The target was the Antitoxin SocA-like Panacea domain-containing protein from Bacteroidales.

Target sequence: MIDVRTAAKYLLQRYEQESGSTMDEMKLHKLLYFTQRESFVLLGKPMFLDKFEAWKYGPVMRCLRKTHWDRQVQSLSADSEYIPVLEDTLRRYAGMGSWTLSNISHGETCWQKAKDKEVGSYPVEIETSDIEYDARVIKYRRFMCPQ

Starting minibinder sequence: DDEEEDEDEEELRALLSESNLDRSTIISILMIMDKMIERLEALPEGSPKRKKKLKKLRKLFRRVFRKIMAAEEEEEADQ

Structure prediction before any mutation:
Amino acid sequence: MIDVRTAAKYLLQRYEQESGSTMDEMKLHKLLYFTQRESFVLLGKPMFLDKFEAWKYGPVMRCLRKTHWDRQVQSLSADSEYIPVLEDTLRRYAGMGSWTLSNISHGETCWQKAKDKEVGSYPVEIETSDIEYDARVIKYRRFMCPQ
Amino acid sequence: DDEEEDEDEEELRALLSESNLDRSTIISILMIMDKMIERLEALPEGSPKRKKKLKKLRKLFRRVFRKIMAAEEEEEADQ
Repeated sequence: MIDVRTAAKYLLQRYEQESGSTMDEMKLHKLLYFTQRESFVLLGKPMFLDKFEAWKYGPVMRCLRKTHWDRQVQSLSADSEYIPVLEDTLRRYAGMGSWTLSNISHGETCWQKAKDKEVGSYPVEIETSDIEYDARVIKYRRFMCPQ
Repeated sequence: DDEEEDEDEEELRALLSESNLDRSTIISILMIMDKMIERLEALPEGSPKRKKKLKKLRKLFRRVFRKIMAAEEEEEADQ
């Protein structure tokens, strides 16, 4: 497993390299969520231990909400087993708009379950085991209907 | 290979016959399905054996998936 900020730094750098544009914050949070889910699909394990919160527009990683969160964050090792997961995530999702990614995330059972537990305006953490469950269902849907 | 897959299929069917498909049982089912997919993917792409097993697995997994979805719908209705 790796530091979530290291994963986020990788996504930002690779997106800017490929697109020439700076990634907006909403897209970063959604890609980070999708890469955690994809880590379960491809490797059978989480990429990081940090938990998402279920916000109105989808999963959010609170520590990335801080200014300068990327200061003194280690870069991902060039031989990391997580690089294929991060690259697959970018390939599948980076070309989508932030609002499209938000809408896709609303269909995630893990987000819905945490959102349903919300009391008042206090976001609830998304259980990592619920992300694993959603990843397994998606893996089989891809297997069953490659269309 | 074929004997190991038959054992996995038998275990999968045994788990599906349980009257209570709770979350831990569903996870166990999904793990067995993962193992069966990996064994299939170890076969050469395009081979007749892989194509035949793919069809067999998809039929079995469709039944499994329908039962899992039905169990989830029952839990949602009870909440």

All structures and binding outcomes here were predicted by computation, not measured.

## Mutant 1: M33K + D34A

Relative to the parent sequence, at this point the starting design, predicted binding deteriorated with M33K + D34A. The mutations put a positive charge in place of Met33 and removed the negative charge of Asp34, both in the binder's second helix. Neither design docked reliably, so contacts could not explain the loss, and neither mutation could be blamed alone.

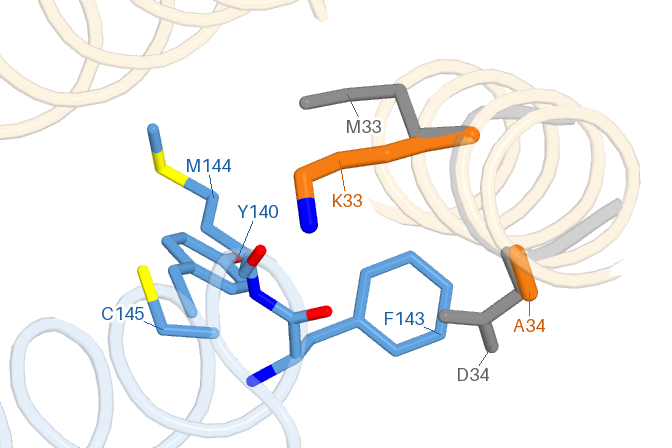
M33K + D34A near target Tyr140, Phe143 and Met144, with the old binder overlaid on the new pose, old side chains in gray, new ones in orange and target residues in blue. These views use one predicted model apiece and draw its polar contacts as dashes; the text counts only contacts that most of the models share.

## Mutant 2: L40K

With L40K, the binder was expected to bind less tightly. A hydrophobic side chain in the second helix became a charged one. Placement on the target was uncertain before and after, leaving no contacts to interpret.

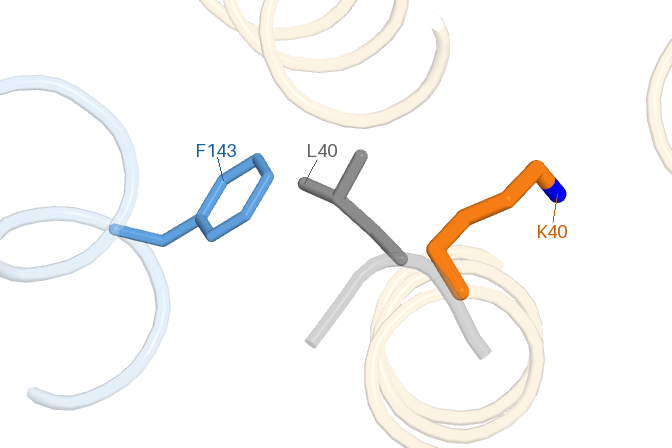
L40K and target Phe143.

## Mutant 3: D34N

For predicted binding to the target, D34N was roughly neutral. Asparagine kept the size of aspartate without its charge. Both designs lacked a dependable binding mode, so the tie said little about what this position would need in a settled interface.

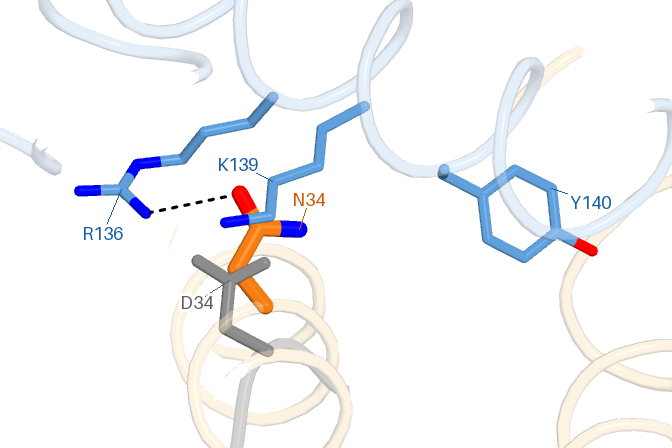
D34N with target Arg136, Lys139 and Tyr140.

## Mutant 4: E38D

Versus the parent sequence, E38D was predicted to bind far better. The binder now took up a well-defined position, with Asp38 in the second helix forming a salt bridge to target Lys139. Both side chains are acidic, so the gain probably came from geometry: aspartate is one carbon shorter and holds its charge closer to the helix, with less freedom to move. This mutant became the parent sequence.

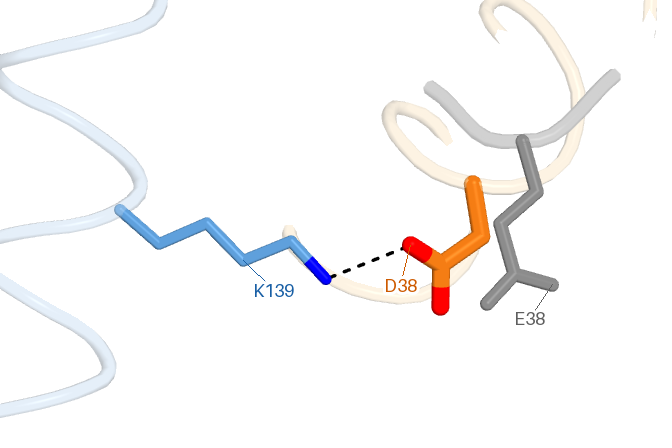
E38D and target Lys139.

## Mutant 5: R13E

With R13E in place, computed binding stayed about level. Position 13, in the first helix, had no persistent contact with the target as either arginine or glutamate, which probably explained why a charge reversal was tolerated. Binder Phe65 lost its contact with target Val137 at no evident cost. The parent sequence was retained.

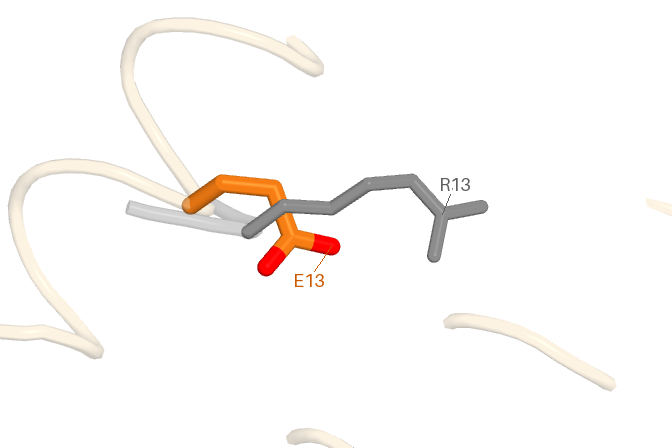
R13E, with no target residue near enough to be shown.

## Mutant 6: D34Q

The prediction for D34Q was a large loss in affinity. In the parent sequence, Asp34 formed salt bridges with target Arg136 and Lys139 and also rested against Lys139. Glutamine, longer and neutral, could not form salt bridges, and the binder no longer docked reliably. The acid appeared important once the interface had formed. The earlier tie for D34N did not contradict this, since that parent had no defined interface to lose.

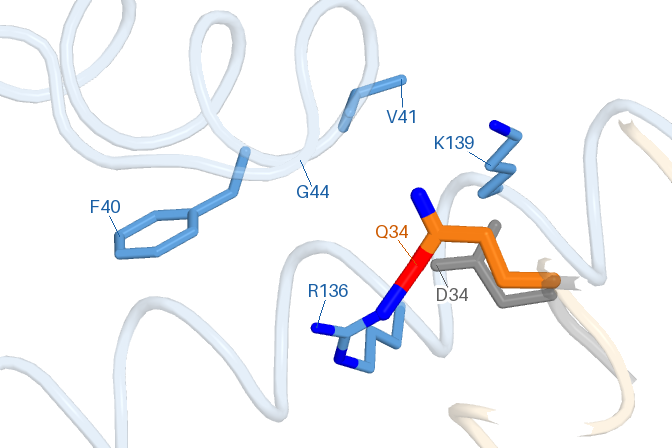
D34Q among target residues including Phe40, Arg136 and Lys139.

## Mutant 7: E72F

For E72F, modelled binding deteriorated relative to the parent sequence. Glu72, in the third helix, had made a hydrogen bond to target Tyr133. Phenylalanine gave this up for nonpolar contact with Tyr133 and Val137. Further along the helix, binder Phe61 shifted from target Tyr140 to Met144, while binder Arg62 and Phe65 lost touch with Met144 and Val137, respectively. The bulky ring may have disturbed the fit of the helix.

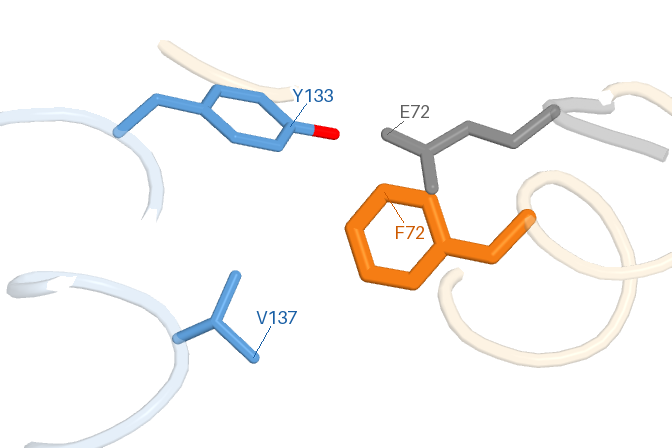
E72F with target Tyr133 and Val137.

## Mutant 8: F61V

With F61V, the binder was expected to bind much less tightly. Phe61, in the third helix, had nestled against target Tyr140 and Phe143, and with valine the binding mode became uncertain. Valine was probably too short to fill the space beside these rings, and its branching next to the backbone also suits helices poorly.

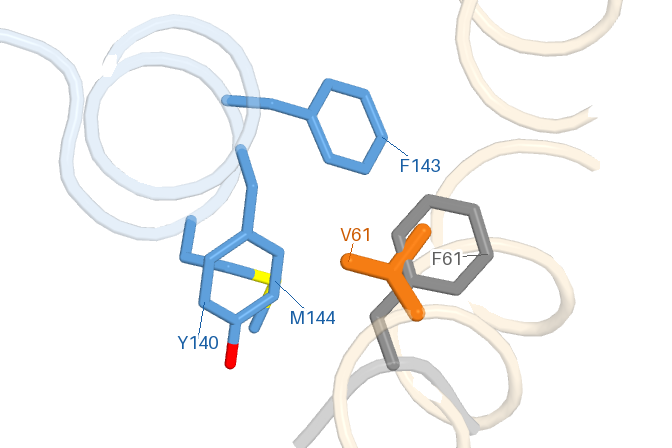
F61V with target Tyr140, Phe143 and Met144.

## Mutant 9: M31L + I68L

For predicted binding, M31L + I68L was about neutral. Leu31, in the second helix, leaned on target Arg136 as methionine had, and position 68, in the third, made no lasting target contact before or after. Binder Phe61 gained a backbone hydrogen bond to target Tyr140 and a contact with Met144, while the Phe65 contact with target Val137 and the Glu72 hydrogen bond to target Tyr133 disappeared. These shifts may have offset one another, and the pair was not carried forward.

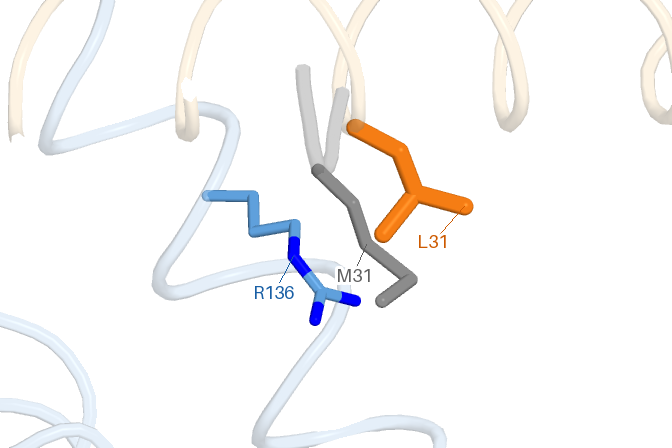
The M31L mutation and target Arg136.

## Mutant 10: M31R

Versus the parent sequence, M31R bound far better in the prediction. Arginine preserved methionine's contact with target Arg136 and added a salt bridge to target Glu132. It also brought a positive charge close to Arg136, but the new bridge apparently outweighed any repulsion. Arginine's flat guanidinium group can stack against another arginine, which may have helped. The parent sequence now carried E38D and M31R.

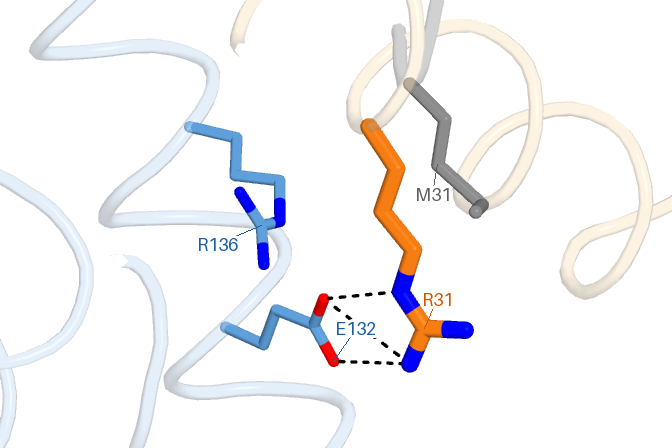
M31R with target Glu132 and Arg136.

## Mutant 11: I27H

With I27H in place, predicted binding fell sharply. Histidine still touched target Tyr133, as Ile27 had, but its neighbors in the second helix, Arg23 and Ile26, lost contact with that ring. The salt bridge from binder Arg31 to target Glu132 also broke. A rigid, polar ring seemed to fit badly here, loosening the contacts on either side.

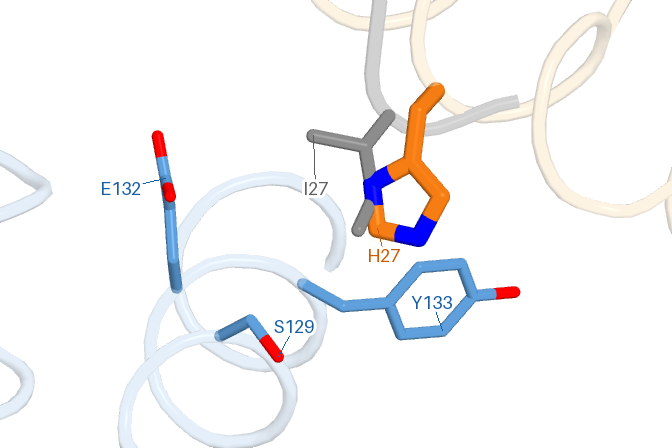
I27H with target Ser129, Glu132 and Tyr133.

## Mutant 12: R31K

The computed result for R31K was a large drop in affinity. Lysine kept the positive charge and the contact with target Arg136, but made no salt bridge to Glu132. Charge alone was therefore not enough. Arginine's longer reach and broader hydrogen-bonding group were probably what allowed the bridge.

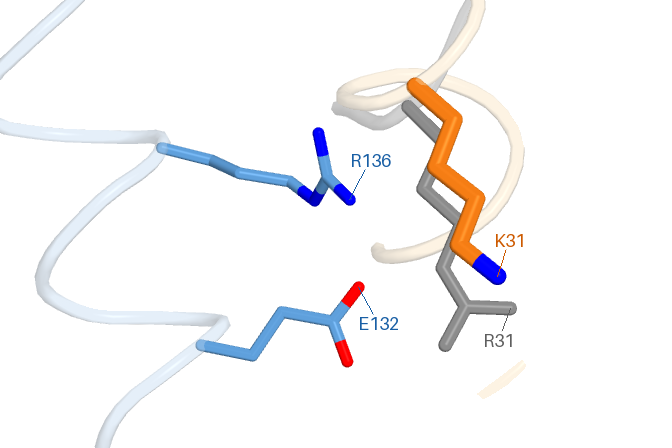
R31K with target Glu132 and Arg136.

## Mutant 13: D34V + R62Y

Relative to the parent sequence, predicted binding deteriorated greatly with D34V + R62Y. Valine removed the acid that paired with target Arg136 and Lys139, and tyrosine replaced a third-helix arginine that had lain against target Met144. No reliable docking remained. The result resembled that of D34Q, making the lost acid a plausible cause, although the two mutations were not separated.

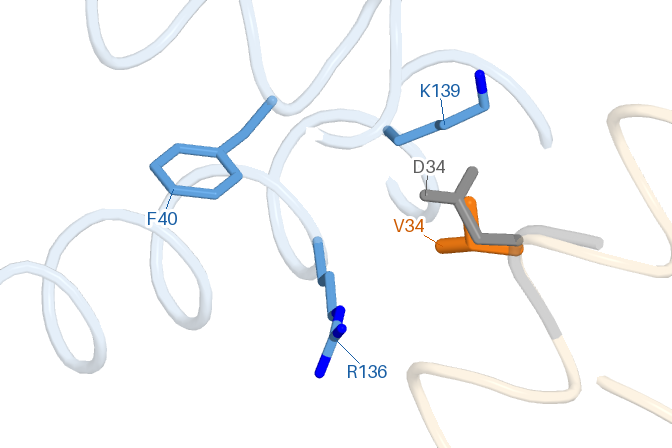
The D34V mutation with target Phe40, Arg136 and Lys139.

## Mutant 14: R31E + R58F

With R31E + R58F, the binder was expected to bind far less tightly. Glu31 formed a salt bridge with target Arg136 in place of the one to Glu132. In the third helix, Arg58 had touched target Phe143 and Met144 and hydrogen-bonded to the Phe143 backbone, whereas phenylalanine kept only the Met144 contact. Binder Leu57 and Phe65 also lost contact with target Phe143 and Val137, respectively, though binder Phe61 gained a backbone hydrogen bond to Tyr140. Either mutation could have been responsible, and the new salt bridge did not make up the difference.

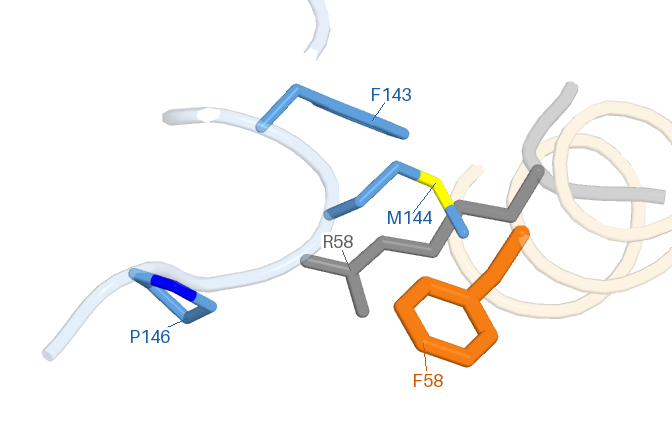
The R58F mutation with target Phe143, Met144 and Pro146.

## Mutant 15: R58K + F61L

For predicted binding to the target, R58K + F61L was beneficial. Lys58 stayed against target Phe143 and Met144, though without arginine's hydrogen bond to the backbone. Leu61 kept the contacts with target Tyr140 and Phe143, suggesting that this position needed more reach than valine offered but no aromatic ring. The contacts did not explain the gain, and neither mutation could be credited alone. Both joined the parent sequence.

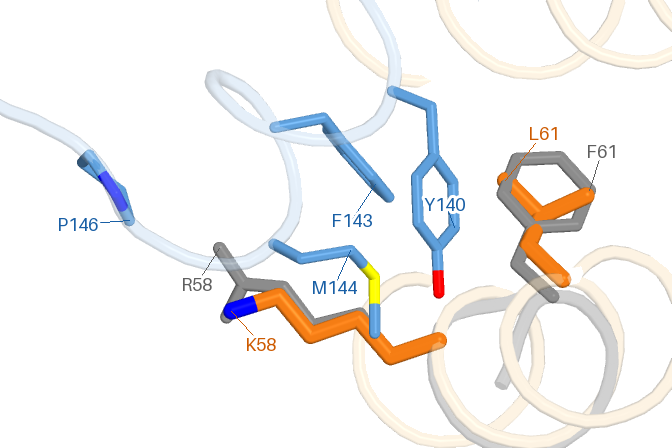
R58K + F61L with target Tyr140, Phe143, Met144 and Pro146.

## Mutant 16: I27M

Versus the parent sequence, I27M was predicted to bind about equally well. Ile27 had touched target Ser129 and Tyr133, while methionine touched Glu132 and Tyr133. Set beside I27H, this suggested that a nonpolar, nonaromatic side chain suited the position, with some latitude in shape. Isoleucine was retained.

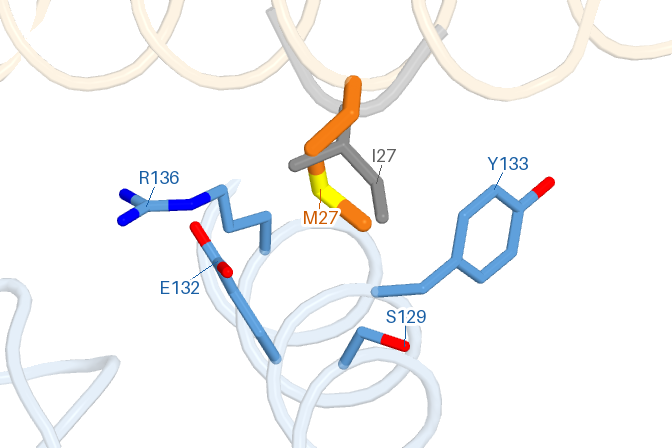
I27M with target Ser129, Glu132, Tyr133 and Arg136.

## Final design and target preferences

The best design was mutant 15, carrying M31R + R58K + F61L + E38D. It was predicted to bind far better than the starting design, with a confidently modelled interface.

Final sequence: DDEEEDEDEEELRALLSESNLDRSTIISILRIMDKMIDRLEALPEGSPKRKKKLKKLKKLLRRVFRKIMAAEEEEEADQ

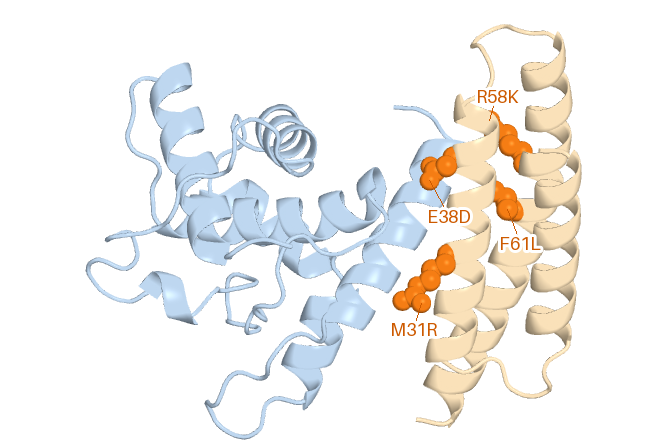
The final complex, with the target in pale blue, the binder in pale orange and side chains that differ from the start as orange spheres.

The predictions favored a binder whose second and third helices covered the target's helical surface from Ser129 to Met144. The strongest preferences included three charged binder positions: arginine at 31 for target Glu132, aspartate at 34 for Arg136 and Lys139 (bridging only to Arg136 in the final design), and aspartate rather than glutamate at 38 for Lys139. Binder Arg23 also paired with target Asp130, though it was never varied.

Nonpolar contacts carried much of the rest. Binder Ile26, Ile27 and Leu30 met target Tyr133, with methionine also tolerated at 27 and the hydrogen-bonding Glu72 preferred over phenylalanine. Binder Met33, Leu61 and Phe65 covered target Tyr140, while Ile37, Leu40, Leu54, Leu57 and Leu61 surrounded Phe143. The long side chains of binder Lys58 and Arg62 lay against target Met144. Position 61 was best served by leucine, tested alongside Lys58, or by phenylalanine.

The predictions argued against removing the acid at 34 from a formed interface, substituting lysine for arginine at 31, shrinking 61 to valine, or introducing histidine at 27, lysine at 40 or phenylalanine at 72.